# Side-chain substitutions in a nanobody against an Oxalobacteraceae Hpt domain

The site on this Hpt domain-containing protein from Oxalobacteraceae is a helical surface where aliphatic side chains lie among polar and charged ones. A nanobody (VHH) must cover the nonpolar carbon without burying polar groups unpaired. All structures and binding effects described here are computed, not measured.

Target sequence: MNTMIYTHCKPALLLDTVGGDREVFLELAEIFVRESTECLAHLTSAAQAGNIVQMGYQSHSLKGTVGPLGANTLTAMLFAIEEECSRKECVCDKQRLARILTELQQVNREMQHYIAHL

Starting nanobody: QVQLVESGGALVQPGGSLRLSCAASGFHLILFDVRWYRQAPGKEREWVAGMEGILGDKSYEDSVKGRFTISRDDARNTVYLQMNSLKPEDTAVYYCNVEGFNDYWGQGTQVTVSS

The predicted pose of the binder on its target:
């Protein structure tokens, strides 16, 4: 039953971006999951080490990875970190990182639902 | 490919200690909740200890509190279960579980506490 409302991302946006090519869409979705978890793990490590330069780089990279999916809440969270790091005022504690992971998990859940109902 | 591999299970005498390891590949343990479960012969699998991913909060089943300690080495992508003051009741196969985007289990490692 395809009654789900997509609120954490817009998977149709990615499919439109690739001209409706389902095979390319599925390949990109797989890359999304891999790259986003890599970036978040590195962001988490950078935050633990107090490495503001890497925090800015990883937040920018993750924002670029999820932006094409229309993940607006997640990109806003990451933009805020990026802005704070550019001002050398970034404090990204464990609670903030956990909220980002929760949002990324919701994006992945919606993407998997979309894939399953193509 | 995601893998979880447990090791460190052995035969020990009551009162002894063991350290179990769960090495992960194909994903980052720093992000995800990790749990240890155990299953004794003829019984249901039961939760023993857990560690939240990013938050790092640890929790334990009542019968192991003060005796078992869960920990994580992010550089080695490995979680540990330090088991002290072992009792015959701790005899079981111990399993590592990670709840990420999917639910992952290792094959288990046997712990036997007997004289």
């Amino acid at each position: 039953m395809n009654t789900m409302i997509y609120t954490h991302c817009k998977p149709a946006l990615l499919l439109d971006t690739v001209g409706g090519d389902r095979e390319v869409f599925l390949e990109l979705a797989e890359i999304f999951v891999r790259e986003s978890t890599e970036c978040l793990a590195h962001l988490t490590s950078a935050a633990q080490a107090g490495n503001i330069v890497q925090m800015g780089y990883q937040s920018h990279s993750l924002k670029g990875t999820v932006g094409p999916l229309g993940a607006n809440t997640l990109t806003a969270m990451l933009f805020a970190i990026e802005e704070e790091c550019s001002r050398k005022e970034c404090v990204c504690d464990k609670q903030r990182l956990a909220r980002i992971l929760t949002e990324l998990q919701q994006v992945n859940r919606e993407m998997q639902h979309y894939i399953a109902h193509l | 490919q995601v893998q979880l591999v447990e090791s460190g299970g052995a035969l020990v005498q009551p009162g002894g200690s063991l350290r179990l390891s769960c090495a992960a590949s194909g994903f980052h343990l720093i992000l995800f909740d990790v749990r240890w479960y155990r299953q004794a012969p003829g019984k249901e699998r039961e939760w023993v200890a857990g560690m939240e991913g990013i938050l790092g909060d640890k929790s334990y089943e009542d019968s192991v509190k003060g005796r078992f300690t869960i920990s994580r080495d992010d550089a080695r992508n490995t979680v540990y279960l330090q088991m002290n003051s072992l009792k015959p009741e701790d005899t079981a196969v111990y399993y590592c579980n990670v709840e990420g985007f999917n639910d992952y289990w290792g094959q288990g490692t046997q712990v036997t506490v007997s004289s």

Numbering is sequential along each chain, with no antibody scheme, and substitutions are always in the binder. Initially, binder His28, Ile30 and Leu31 (CDR1) meet the target helix between Thr37 and Thr44. Binder Ile54 and Leu55 (CDR2) cover the target stretch from Lys94 to Leu101, and binder Phe101 (CDR3) bridges both helices.

## Step 1: Ile54Leu and Gly100Ser

In this model, Ile54Leu with Gly100Ser appears to leave the binder far worse at binding the target. Binder Ile54 lay against target Lys94, Leu97, Ala98 and Leu101, while binder Gly100 grazed target Gln105. The variant has no reliable placement, so either the shifted branch or the added side chain could be responsible.

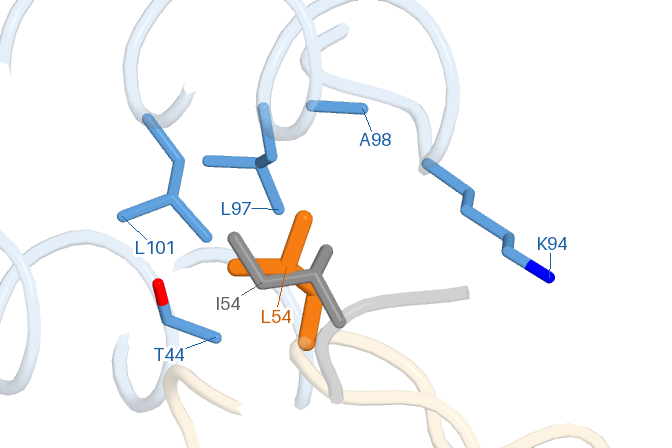
Ile54Leu near target Lys94, Leu97, Ala98 and Leu101, with the old side chain gray, the new one orange and target residues blue. Throughout, dashed lines are the polar contacts of just the one model drawn; the text goes by what most predictions agree on, which may be fewer bonds.

## Step 2: His28Lys and Ile30Met

With His28Lys and Ile30Met in place, the binder is predicted to underperform the starting design. Met30 keeps the isoleucine's contacts with target Ala41 and Thr44. Lys28 still touches target Ala41 but, despite its complementary charge, loses the histidine's hydrogen bond and packing with target Glu38, a plausible source of the decline.

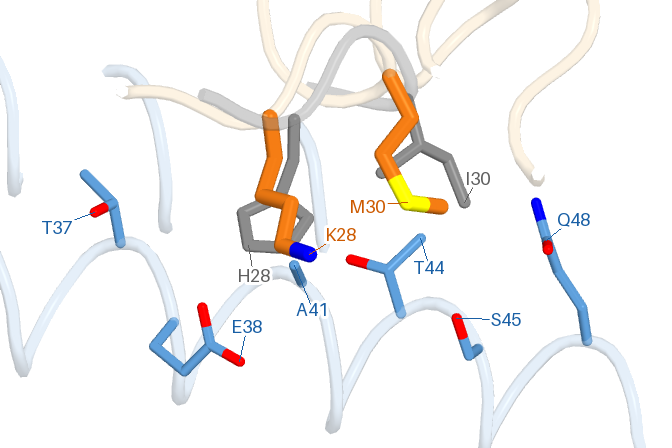
His28Lys and Ile30Met beside target Glu38, Ala41 and Thr44.

## Step 3: Leu55Thr

Against the target, the Leu55Thr variant is predicted to perform far worse than the starting design. Binder Leu55 covered target Lys94, Gln95 and Ala98, and without it the model finds no dependable complex. Threonine is probably too short and polar to cover the same surface.

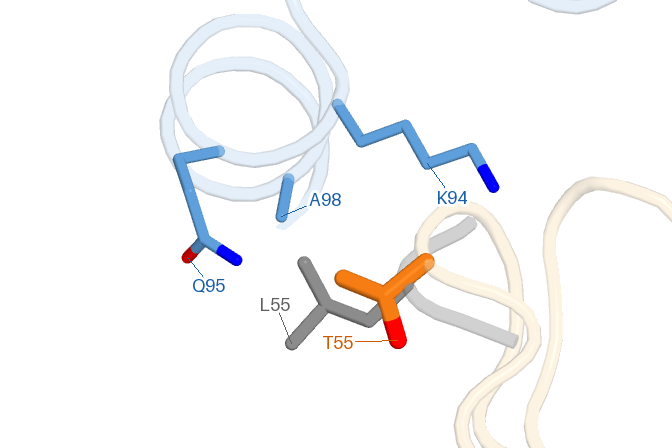
Leu55Thr beside target Lys94, Gln95 and Ala98.

## Step 4: Leu31Val and Gly53Pro

In this model, Leu31Val with Gly53Pro appears to improve binding, and both are carried forward. Val31 keeps target Leu40 and Ala41 but releases Thr37. Pro53 reaches target Leu101, which the glycine did not steadily touch, and may also stiffen CDR2. Binder Phe101 gains the same leucine. The added nonpolar contact seems to outweigh the loss of binder His28's hydrogen bond to target Glu38, although neither substitution can be credited alone.

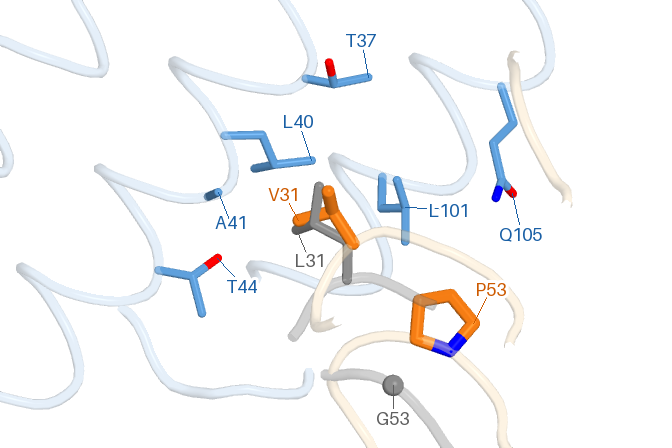
Leu31Val and Gly53Pro near target Thr37, Leu40, Ala41 and Leu101.

## Step 5: Val31Ala and Leu55Ile

With Val31Ala and Leu55Ile in place, the binder is predicted to fall far below the best design so far, and its placement is uncertain. Alanine removes carbon that met target Leu40 and Ala41, while isoleucine moves the branch of the side chain that covered target Lys94, Gln95 and Ala98. Either could loosen the fit.

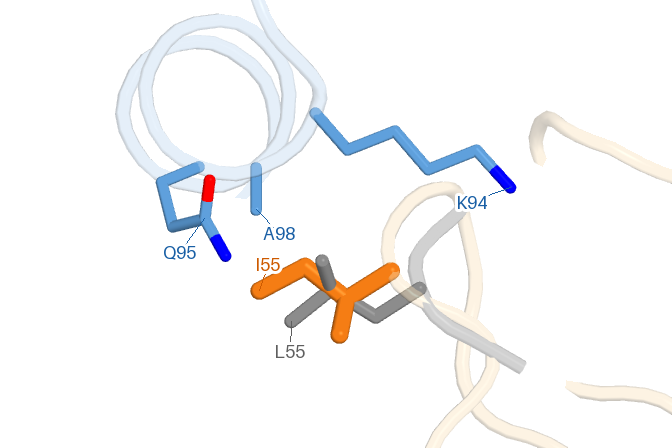
Leu55Ile beside target Lys94, Gln95 and Ala98.

## Step 6: Ile54Glu and Leu55Lys

The Ile54Glu, Leu55Lys variant performs far worse in prediction than the best design so far, with no trustworthy pose. The old side chains together covered target Lys94, Gln95, Leu97, Ala98 and Leu101. Glutamate might pair with the target lysine, but stripping water from two charges on this carbon-rich patch probably costs more.

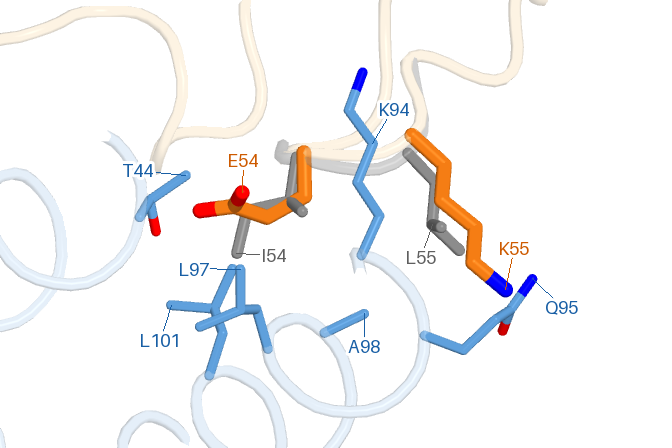
Ile54Glu and Leu55Lys, laid onto the earlier design's pose, near target Lys94, Leu97, Ala98 and Leu101.

## Step 7: Val31Tyr and Phe101Ile

In this model, Val31Tyr with Phe101Ile appears to weaken binding greatly, leaving no settled complex. Tyrosine may crowd the place that valine held against target Leu40 and Ala41. Isoleucine lacks the broad ring that spanned target Val33, Thr37, Leu101, Leu104, Gln105 and Asn108.

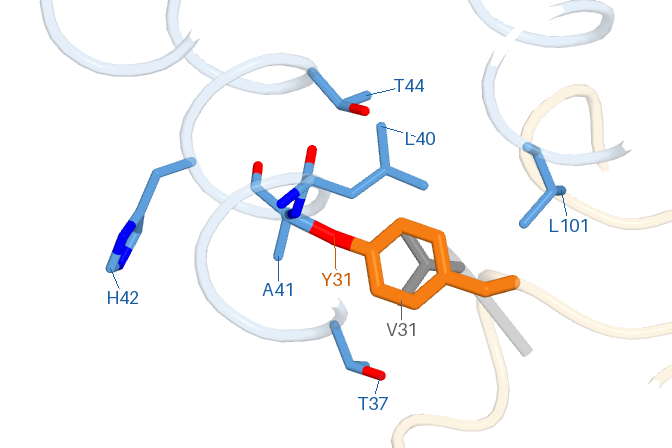
Val31Tyr near target Thr37, Leu40 and Ala41.

## Step 8: Phe101Tyr

With Phe101Tyr in place, the binder is expected to underperform the best design so far. Of the phenylalanine's partners on both helices, only target Val33 remains. The sole difference is a hydroxyl, which suggests that the ring's seat lacks room or a hydrogen-bonding partner for it.

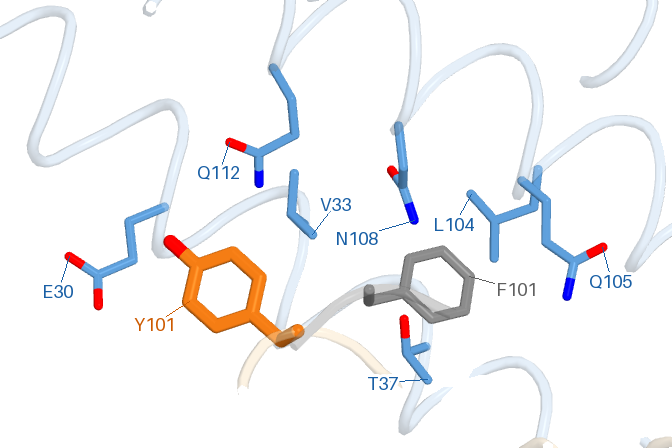
Phe101Tyr near target Val33, Thr37, Leu104, Gln105 and Asn108.

## Step 9: Leu55Thr, Phe101Asp and Asn102Gly

Against the target, the Leu55Thr, Phe101Asp, Asn102Gly variant is computed to perform far worse than the best design so far. Thr55 only brushes target Lys94 and Gln95 and loses Ala98. Asp101 holds none of the ring's contacts, and Gly102 gives up a faint touch on target Val33. CDR2 and CDR3 thus shed nonpolar contact together.

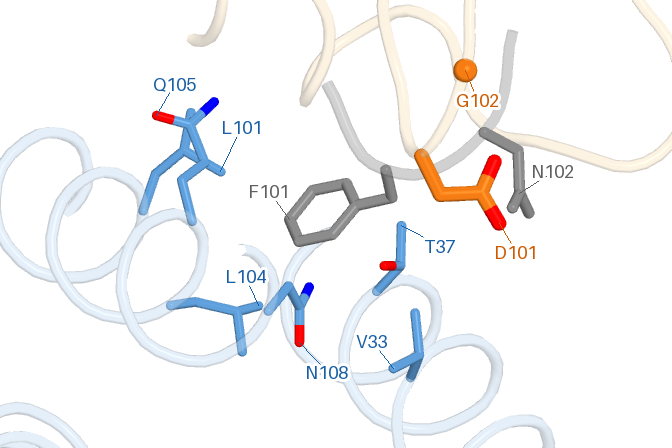
Phe101Asp and Asn102Gly near target Val33, Thr37, Leu104 and Asn108.

## Step 10: Val31Leu and Phe101Asp

In this model, Val31Leu with Phe101Asp appears to leave the binder far weaker, and the pose changes. Leu31 moves from the valine's site at target Leu40 and Ala41 to Thr37, Leu104 and Asn108, with a backbone hydrogen bond to target Gln105. Asp101 forms a hydrogen bond with target Gln106 and a salt bridge with target Arg109. These polar links apparently do not replace the original packing.

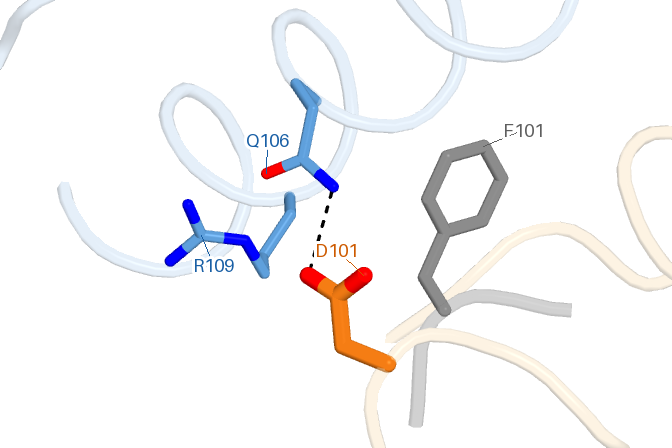
Phe101Asp with target Gln106 and Arg109, the earlier binder being laid onto the variant's pose.

## Step 11: Ile30Val

With Ile30Val in place, the binder is predicted to outbind the best design so far, and the valine is kept. Val30 holds target Ala41 and releases Thr44, while binder Val31 gains target Thr37. Removing one carbon may let CDR1 settle more closely against the helix.

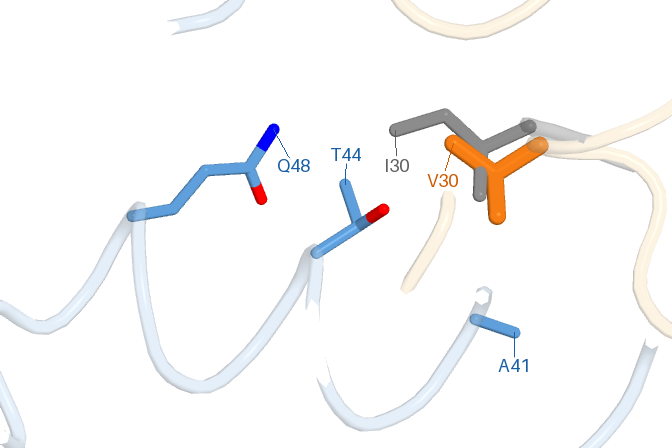
Ile30Val near target Ala41 and Thr44.

## Step 12: His28Tyr, Glu99Asp and Asp103Ser

The His28Tyr, Glu99Asp, Asp103Ser variant is predicted to perform better than the best design so far, and all three are retained. Tyr28 keeps target Glu38 and Ala41 and extends to His42, while binder Phe32 gains target Thr37. Binder positions 99 and 103 make no lasting target contact before or after. The larger ring is the most visible explanation, but effects on CDR3 shape or charge cannot be excluded.

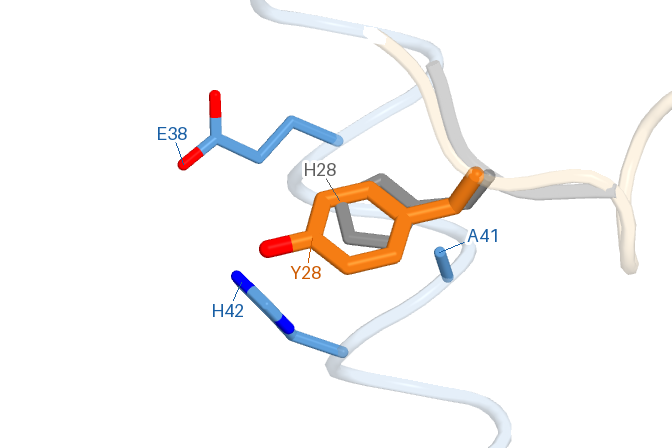
His28Tyr beside target Glu38, Ala41 and His42.

## Step 13: Pro53Leu

In this model, Pro53Leu appears to make the binder far worse at binding, and no credible pose emerges. Binder Pro53 rested against target Leu101. Leucine is also nonpolar, so its bulk or the lost backbone constraint is the likelier cause, particularly as glycine was accommodated here.

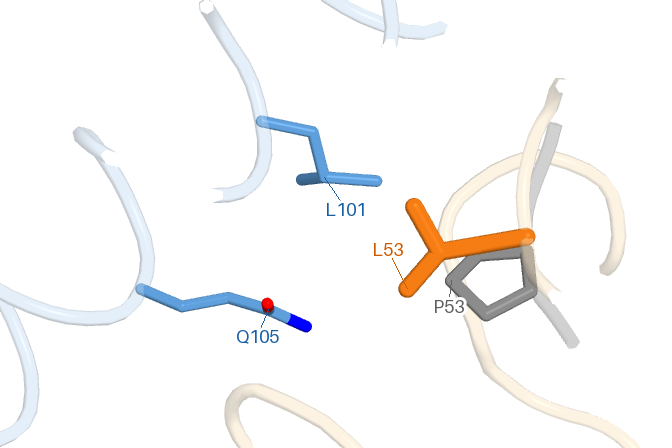
Pro53Leu near target Leu101 and Gln105.

## Step 14: Tyr28Val, Ile54His and Phe101Trp

With Tyr28Val, Ile54His and Phe101Trp in place, the binder is expected to trail the best design so far by a wide margin, with its position unresolved. Valine removes the ring that reached target His42, histidine brings polarity to target Leu97 and Leu101, and tryptophan enlarges the ring lying between the helices. Their effects cannot be separated.

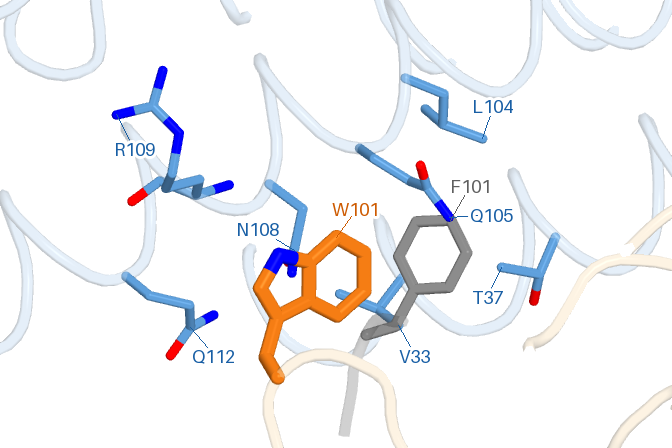
Phe101Trp, laid onto the earlier design's pose, near target Val33, Thr37, Leu104 and Asn108.

## Step 15: Ile54Val and Gly100Tyr

Against the target, the Ile54Val, Gly100Tyr variant is predicted to fare far worse than the best design so far, and cannot be placed reliably. Valine shortens the side chain that met target Lys94, Leu97 and Leu101. Tyrosine may not fit where glycine skimmed target Gln105 and Asn108.

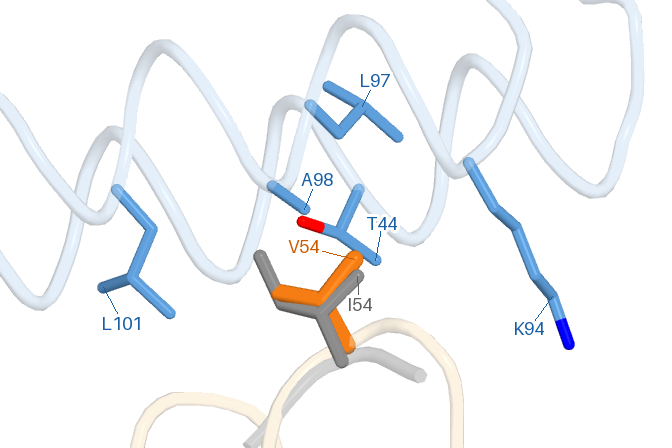
Ile54Val near target Lys94, Leu97 and Leu101.

## Step 16: Val31Leu, Phe32Pro and Gly100Ile

In this model, Val31Leu, Phe32Pro and Gly100Ile together appear to impair binding severely, leaving the pose in doubt. Leucine adds bulk at target Thr37, Leu40 and Ala41, and isoleucine adds it near target Gln105. Proline removes a ring that touched target Thr37 and may distort CDR1.

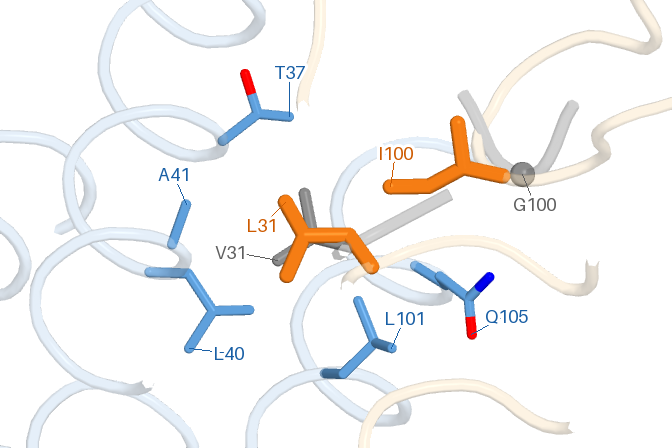
Val31Leu and Gly100Ile near target Thr37, Leu40, Ala41 and Gln105.

## Step 17: Val31Ile, Gly100Val and Phe101Val

With Val31Ile, Gly100Val and Phe101Val in place, the binder is predicted to lag far behind the best design so far, with no well-defined complex. Side chains grow beside target Leu40 and Gln105, while the ring bridging target Val33 and Leu104 disappears. All three replacements are nonpolar, which points to shape as the problem.

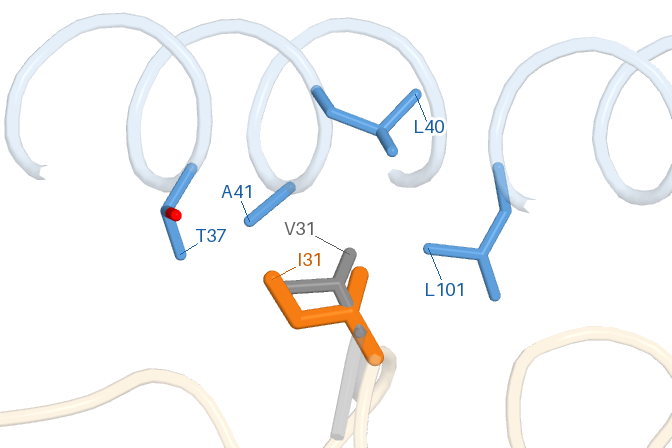
Val31Ile near target Thr37, Leu40, Ala41 and Leu101.

## Step 18: Gly100Ala, Phe101Asp and Asn102Gly

The Gly100Ala, Phe101Asp, Asn102Gly variant is computed to perform far worse than the best design so far and has no convincing pose. Binder Gly100 and Asn102 made only glancing contacts, so replacing the ring with a charge beside target Val33 and Leu104 is the likeliest cause. Moving the glycine may also reshape CDR3.

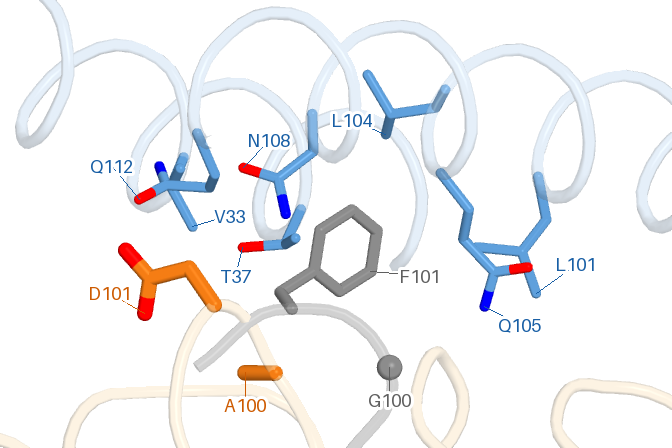
Gly100Ala and Phe101Asp, laid onto the earlier design's pose, near target Val33, Leu104, Gln105 and Asn108.

## Step 19: Val31Leu

In this model, Val31Leu alone appears to leave the binder far worse at binding the target. Leu31 keeps target Thr37, Leu40 and Ala41 and adds Leu101, but its neighbors lose contacts: binder Tyr28 with target His42, binder Val30 with target Ala41, and binder Phe32 with target Thr37. The starting design accommodated leucine here, but in the remodeled loop it seems to prop CDR1 away from the helix.

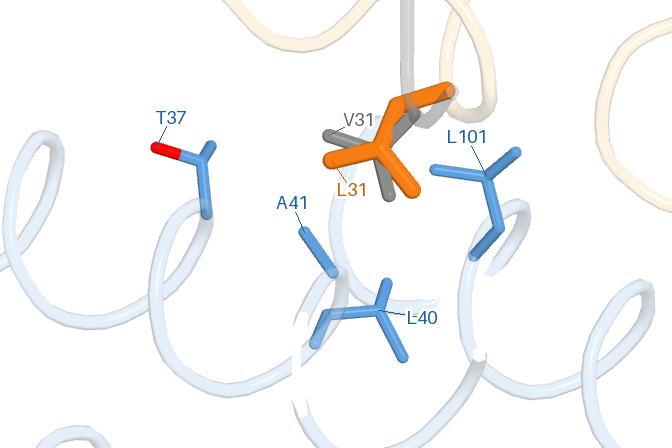
Val31Leu near target Thr37, Leu40, Ala41 and Leu101.

## What the target wants from a binder

The best design overall comes from step 12 and carries His28Tyr, Ile30Val, Leu31Val, Gly53Pro, Glu99Asp and Asp103Ser. It is predicted to bind far better than the starting nanobody, through a confidently modeled interface.

Final nanobody: QVQLVESGGALVQPGGSLRLSCAASGFYLVVFDVRWYRQAPGKEREWVAGMEPILGDKSYEDSVKGRFTISRDDARNTVYLQMNSLKPEDTAVYYCNVDGFNSYWGQGTQVTVSS

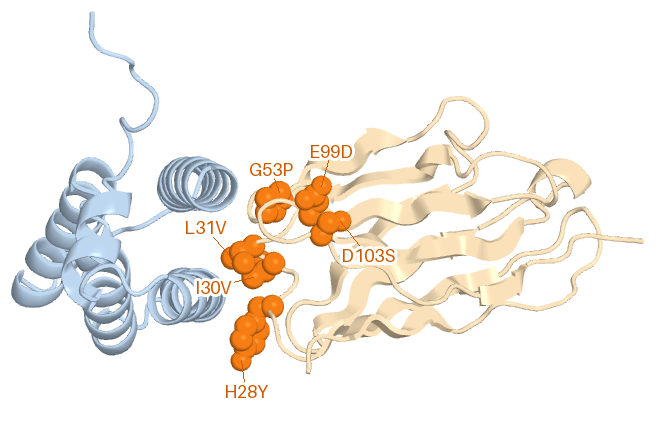
The final complex, with the target pale blue, the binder pale orange and side chains that differ from the start as orange spheres.

The predictions favor closely fitted, mostly nonpolar side chains in all three loops. In CDR1, they favor a ring at position 28 over target Glu38, Ala41 and His42, and compact valines at 30 and 31 that leave binder Phe32 within reach of target Thr37. In CDR2, Pro53, Ile54 and Leu55 cover target Lys94, Leu97, Ala98 and Leu101. In CDR3, phenylalanine at 101 spans both helices, and even an added hydroxyl is unfavorable.

The predictions disfavor leucine at 31 in the final loop, leucine at 53, threonine at 55, and variants that put charges at 54, 55 or 101. Keeping Ile54 and Gly100 is prudent, although neither was changed alone. On this surface, a new contact or salt bridge is not expected to help if it costs the surrounding side chains their fit.